# Side-chain swaps in a nanobody against glutaredoxin

The nanobody covered a patch of glutaredoxin made up of one face of a helix, the loop that follows it and the exposed edge of a β-strand. Charged side chains were scattered across this surface, with aromatic rings along the strand.

Target sequence: MTQNDVMIYSLSTCSHCKSTKRLLNECSVAYDFVDVDLTTGDERKAILDDIKKINPNCTFPTIKINDRVIVGYKEQEIREALGIS

Starting nanobody: DVQLVESGGGSVQAGGSLRLSCAASGRTFKIDGAAWFRQAPGKEREFVVAIDLSDGSTSYADSVKGRFTISVDNAKDTVYLQMNSLKPEDTAVYYCAAQDKIGGRRRSYGYWGLGTQVTVSS

The two are predicted to dock like this:
């Protein structure tokens, strides 16, 4: 069994972020996430800096699956990165 | 600390119905999502249904759509799974899972129950 390292940078009210979480839930894929709009101070700044390193436009969702970065809800790209159909 | 506890499992003949409950013991806290998963012997755990508590939207596995319904009773902090038209293929241990709404980095479902057995006989 292959365990993927999945991180979702999201906003709590973002529909595409919710769609991404829904897809991963439906595929029984565990993931880490952060709702950046619910963070504050130095924590938020550090998270935004991390996002900009992999997505300079700092848009949501920004999805990291192992070494692959996917910007926005792109179902087929996400499935390919996870090795599922 | 929060512990999820499932109840309502049991044995039923095909075509029957069961209602599973999932309640938090201890302190209640704000959650933003709940889900049911199941695992049959020798198989990987699979998704059944989820609900997003911020907008009430639901998502169902194709295999249960139209037969299973998730609901939430906010007054009792209880999540339910109504299972109708049960088939032998629905036989599994059913797990309740929840996502709390605490800030910072989180795992998709951080709280899990111990599971309740559902057995459907032909």
């Amino acid at each position: 069994m292959t365990q993927n390292d999945v991180m979702i940078y999201s906003l709590s009210t973002c529909s595409h972020c919710k769609s991404t979480k829904r897809l991963l839930n439906e595929c029984s894929v565990a993931y880490d996430f952060v709702d950046v709009d619910l963070t504050t101070g130095d924590e938020r700044k550090a998270i935004l800096d991390d996002i900009k390193k992999i997505n300079p436009n700092c848009t949501f969702p920004t999805i990291k699956i192992n070494d692959r970065v996917i910007v926005g809800y792109k179902e087929q790209e996400i499935r390919e990165a996870l090795g599922i159909s | 600390d929060v512990q999820l506890v499932e109840s309502g499992g049991g044995s039923v003949q095909a075509g029957g119905s069961l209602r599973l409950s999932c309640a938090a013991s201890g302190r209640t806290f704000k959650i933003d999502g709940a889900a049911w998963f199941r695992q049959a012997p020798g198989k990987e755990r699979e998704f059944v249904v989820a609900i997003d508590l911020s907008d009430g939207s639901t998502s169902y596995a194709d295999s249960v759509k139209g037969r299973f319904t998730i609901s939430v009773d906010n007054a009792k902090d209880t999540v339910y799974l109504q299972m109708n038209s049960l088939k032998p293929e629905d036989t599994a241990v059913y797990y309740c899972a929840a996502q709390d709404k605490i800030g910072g980095r989180r795992r998709s479902y951080g709280y899990w129950g111990l599971g309740t057995q559902v057995t459907v006989s032909s």

All structures and binding outcomes described here were computed, and none was measured. Residues are numbered sequentially along each chain, not by an antibody scheme.

In the starting model, the binder's CDR3 ran along the target's strand, with backbone hydrogen bonds from R106 to target F33 and from S108 to target Y31. CDR2 faced the helix at target K18, R22 and E26, while framework residues F37 and F47 lay against target S28 and its surroundings. Each variant was made from the best design so far and compared with it.

## S108T

Swapping the binder's CDR3 serine 108 for threonine made predicted affinity fall sharply. S108 had rested against target Y31 and hydrogen-bonded to its backbone, whereas the variant could not be placed reliably on the target. Threonine keeps the hydroxyl but branches close to the main chain, which may have crowded this close approach to the strand.

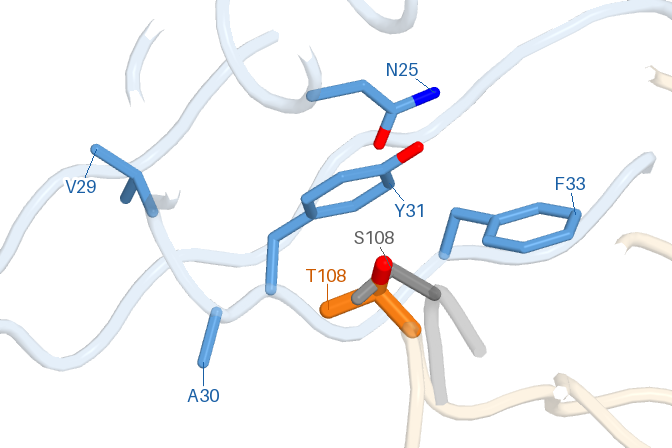
S108T near target Y31 and F33, with the old side chain in gray, the new one in orange and target residues in blue. Here and below, any dashes link polar atoms that lie close in one sampled model; some don't hold up in repeat predictions, and the text doesn't count them.

## S59A

S59A, in CDR2, was predicted to be deleterious. The serine had touched target R22 and E26 and formed a hydrogen bond with E26. With alanine, the model found no trustworthy binding arrangement. A small polar group plausibly suited this charged face of the helix better than a methyl.

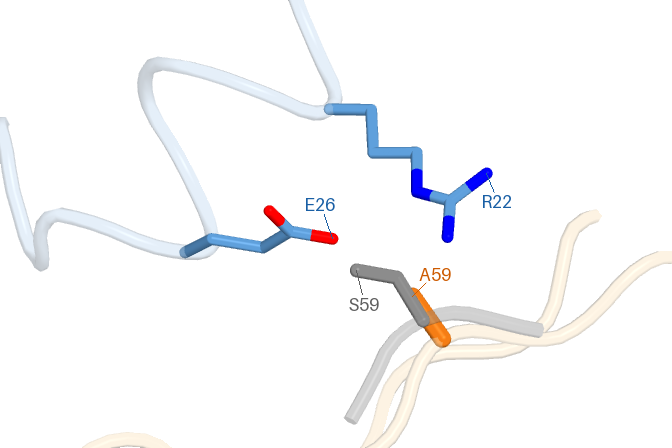
S59A beside target R22 and E26.

## Y109R

Predicted affinity decreased steeply with Y109R in CDR3. The tyrosine had lain against target N25 and hydrogen-bonded to it, and the arginine variant had no dependable docked structure. Arginine can donate hydrogen bonds too, so the loss of the ring or the added charge seemed the likelier problem.

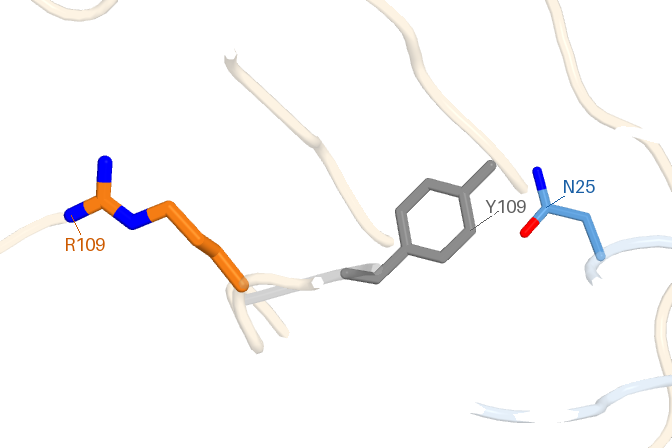
Y109R near target N25, with the variant laid onto the earlier design's pose.

## S108A

With alanine at binder position 108, predicted affinity rose. A108 kept the backbone hydrogen bond and contact with target Y31 and also reached target F33. Elsewhere, binder R105 gained a hydrogen bond to target Y9, while binder F37 lost touch with target S28. Taken with the threonine result, this suggested that compactness mattered more here than a hydroxyl. S108A was carried forward.

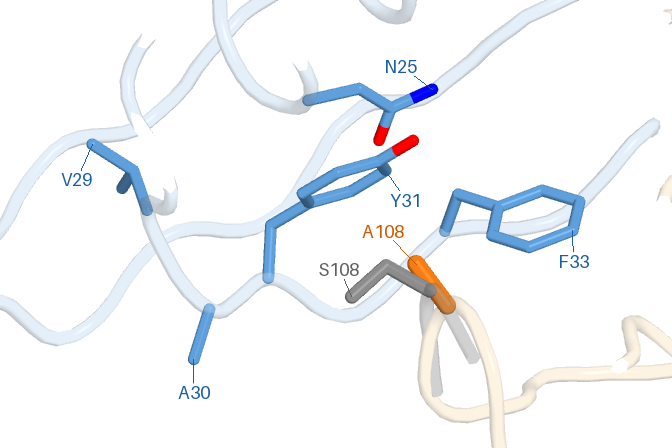
S108A near target Y31 and F33.

## Y109F

Y109F increased predicted affinity and was kept as well. Removing the hydroxyl cost the hydrogen bond to target N25, but the ring still lay against that residue, and binder F37 regained its contact with target S28. The ring therefore appeared to be the useful part of the tyrosine.

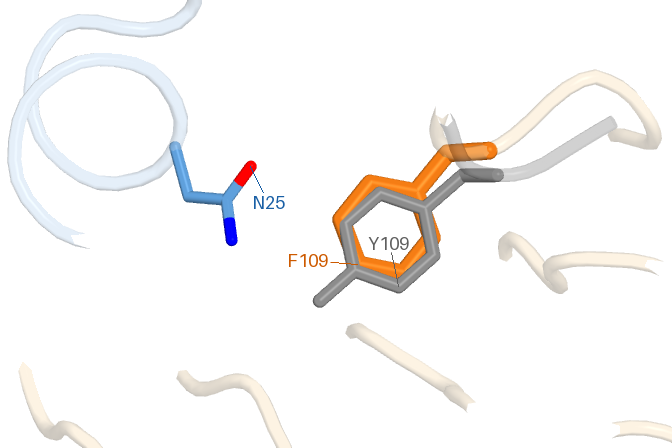
Y109F beside target N25.

## Q99E

The CDR3 swap Q99E lowered predicted affinity. Glutamate touched target F33 just as glutamine had. Binder G104 gained a backbone hydrogen bond to target E43 and R107 settled against target D32, but the R105–Y9 hydrogen bond and the A108–F33 contact disappeared. A negative charge may have been unwelcome beside an aromatic ring on an already acidic strand.

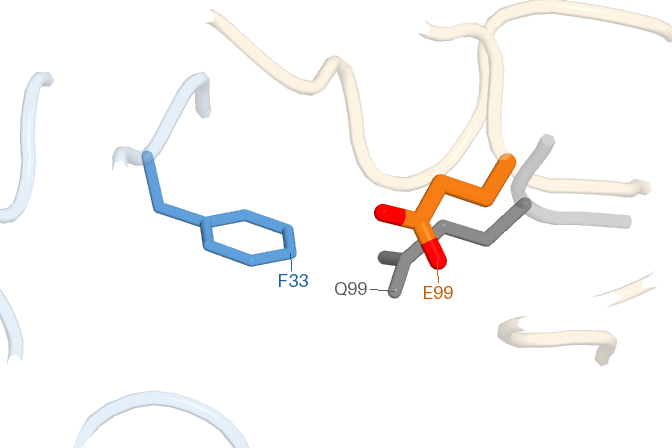
Q99E beside target F33.

## D100E

Lengthening the binder's CDR3 aspartate 100 to glutamate was predicted to be beneficial. Neither side chain made a lasting contact with the target, so the contacts did not explain the gain. D100E joined S108A and Y109F in the best design so far.

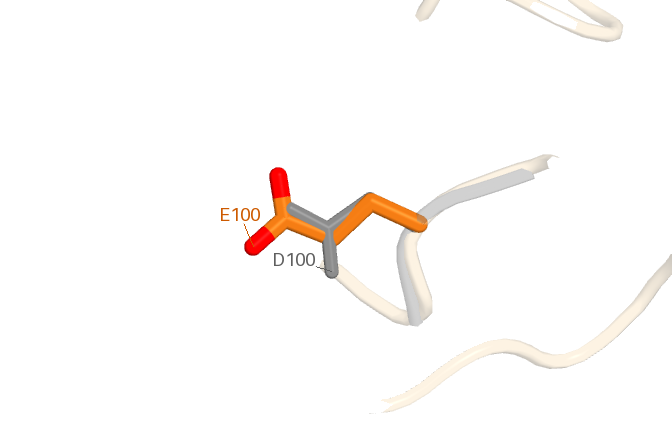
D100E, with no target residue close enough to be drawn.

## R107W

A large drop in predicted affinity followed R107W in CDR3. The arginine had formed a salt bridge with target D32, and with tryptophan the model could not settle on a complex. A bulky, neutral ring cannot pair with a carboxylate as arginine does, which probably contributed.

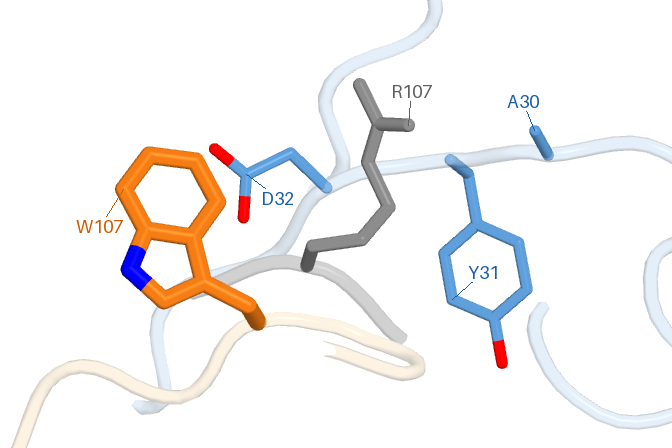
R107W near target A30, Y31 and D32.

## R106A and F109I

Together, the CDR3 swaps R106A and F109I were predicted to be strongly deleterious. A106 preserved the backbone hydrogen bond and contact with target F33 but gave up the salt bridge to target D35. I109 no longer held against target N25. The backbone bond between binder A108 and target Y31 was also lost, as was the contact between binder S59 and target R22. Neither swap was tested alone, so the cost could not be divided between them.

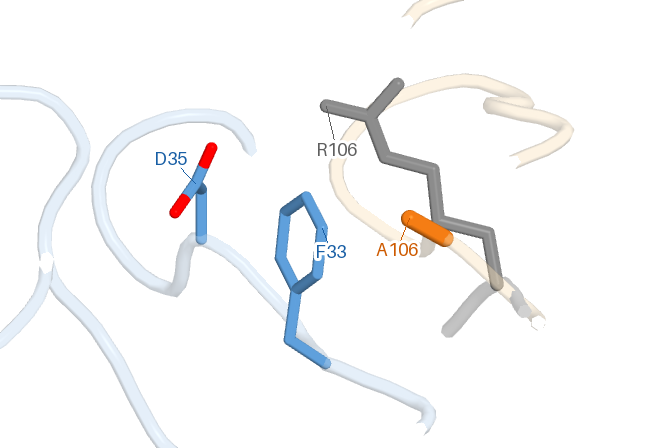
R106A beside target F33 and D35.

## A50N and R107S

Predicted affinity fell a long way when A50N in CDR2 was combined with R107S in CDR3. A50 had only grazed target N25, R107 had paired with target D32, and the variant gave no credible pose. The result was consistent with a need for positive charge at 107, although the larger asparagine at 50 could also have been responsible.

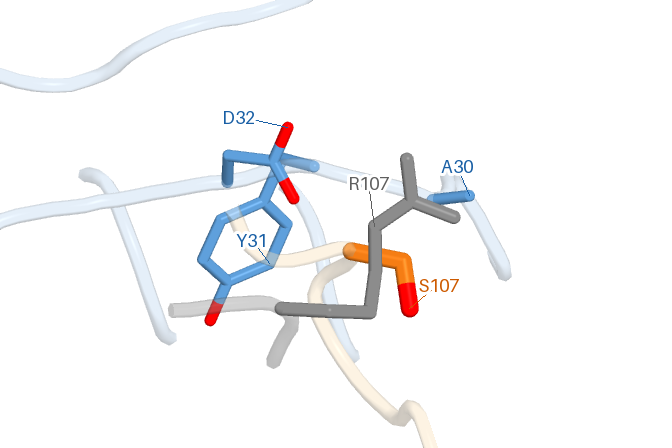
R107S near target A30, Y31 and D32, with the variant laid onto the earlier design's pose.

## I102V

Shortening the binder's CDR3 isoleucine 102 to valine decreased predicted affinity markedly. Neither residue was in steady contact with the target. An effect on the shape of the loop was possible, but the contacts offered no explanation.

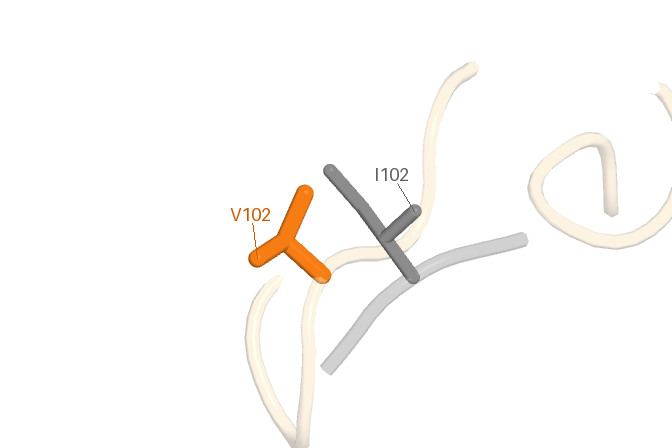
I102V, with the old binder laid onto the new pose and no target residue close enough to be drawn.

## G104P

G104P, in CDR3, caused predicted affinity to fall substantially. The glycine had only brushed target F33, V34, T39 and E43, whereas proline sat against E43 and I47 in another helix. Binder R105 gained a salt bridge with target D32, and R107 also pressed against that aspartate. Across the interface, however, binder F47 lost its backbone hydrogen bond to target S28, D55 its salt bridge with K18, and S59 its contact with R22. The rigid proline may have improved the local fit at the expense of the framework and CDR2.

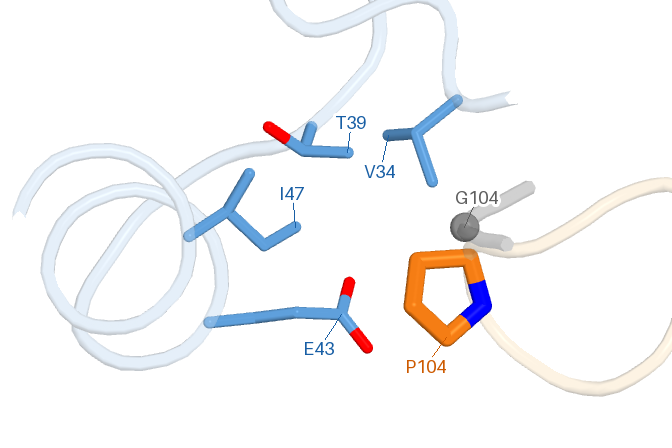
G104P near target V34, T39, E43 and I47.

## G104P and R106I

Pairing G104P with R106I raised predicted affinity. P104 again lay against target E43 and I47, and binder R105 again paired with target D32. I106 gave up the salt bridge to target D35 but retained the backbone hydrogen bond and contact with F33. Binder D55 traded its salt bridge with target K18 for a packing contact, and the S59–E26 hydrogen bond and A108–F33 contact were lost.

Since proline alone had been deleterious in the predictions, R106I made the difference in this background. Perhaps a compact hydrophobic residue let the stiffened loop fit without pulling the F47–S28 and S59–R22 contacts apart. R106I was never tested alone, and both swaps were carried forward.

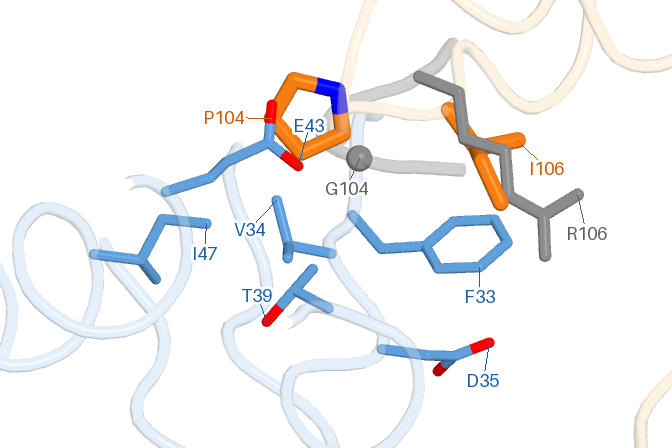
R106I and G104P near target F33, D35, E43 and I47.

## F109P

Proline in place of the binder's F109 brought a steep decrease in predicted affinity. The phenylalanine had by then been resting against both target N25 and Y31, while proline reached only A30. The D55–K18 salt bridge and S59–E26 hydrogen bond returned, but apparently could not make up for the missing aromatic ring.

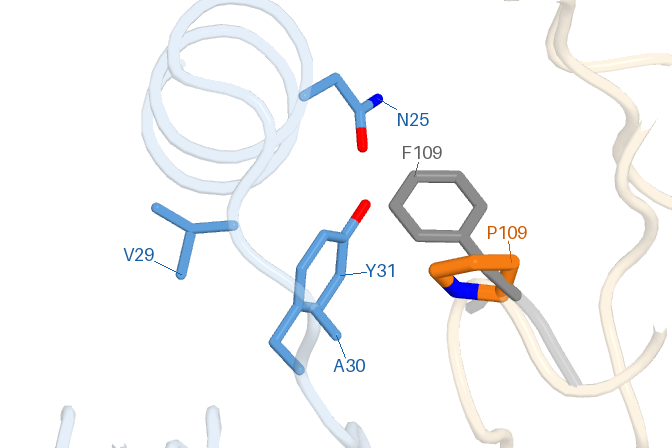
F109P near target N25, A30 and Y31.

## I106F

I106F was predicted to be roughly neutral. Phenylalanine kept the same backbone hydrogen bond and contact with target F33, and binder D55 switched back to a salt bridge with target K18. The position seemed to accept either hydrophobic shape, and the best design so far retained isoleucine.

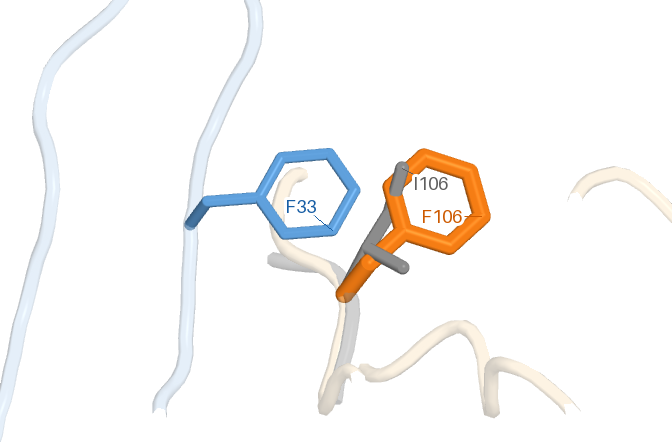
I106F beside target F33.

## F109G

Removing the binder's side chain at 109 with F109G made predicted affinity fall heavily. Glycine left target N25 and Y31 and only skimmed V29 and A30. The binder shifted on the target, losing the F47–S28 backbone bond and the D55–K18 and S59–R22 contacts. The ring had probably helped to hold the whole nanobody in position.

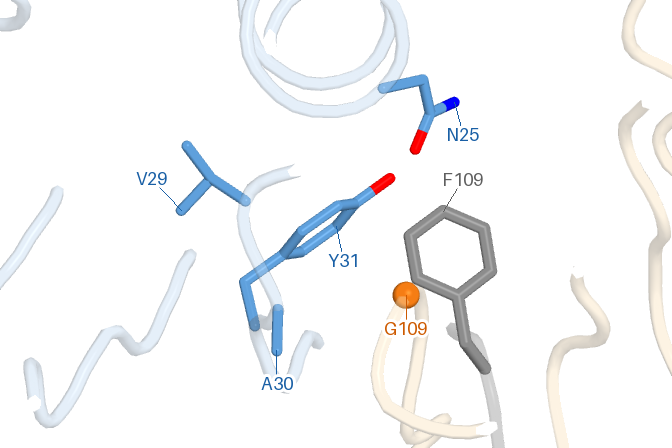
F109G near target N25, V29, A30 and Y31.

## The resulting design

The best design overall carried D100E, G104P, R106I, S108A and Y109F. Its predicted affinity was far higher than that of the start, and its interface was modelled with confidence.

Final nanobody: DVQLVESGGGSVQAGGSLRLSCAASGRTFKIDGAAWFRQAPGKEREFVVAIDLSDGSTSYADSVKGRFTISVDNAKDTVYLQMNSLKPEDTAVYYCAAQEKIGPRIRAFGYWGLGTQVTVSS

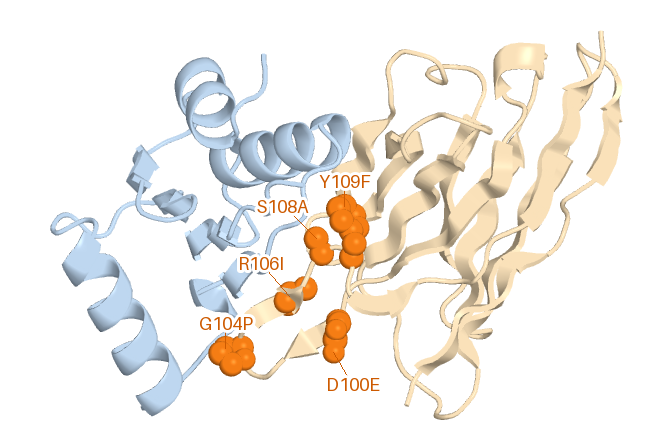
The whole final complex, with the target in pale blue, the binder in pale orange and side chains that differ from the start as orange spheres.

## What the predictions favored on this target

The predictions favored a CDR3 bound along the target's strand, with backbone hydrogen bonds from binder positions 106 and 108 to target F33 and Y31. The preferred side chains were a small alanine at 108, phenylalanine at 109 against target N25 and Y31, and a neutral glutamine at 99 beside F33. Arginines at 105 and 107 paired with target D32. Proline at 104 reached target E43 and I47, but helped only alongside a hydrophobic residue at 106, where isoleucine and phenylalanine fared similarly.

On the helix and its adjoining loop, the final model placed binder D55 by target K18 and K21, a small polar S59 by R22 and N25, and the aromatic F37 and F47 against S28. Glutamate at 100 and isoleucine at 102 were preferred for reasons the contacts did not reveal.

The predictions argued against threonine at 108, a non-aromatic residue at 109, giving up the arginine at 107, glutamate at 99, alanine at 59, valine at 102, and proline at 104 while 106 remained arginine.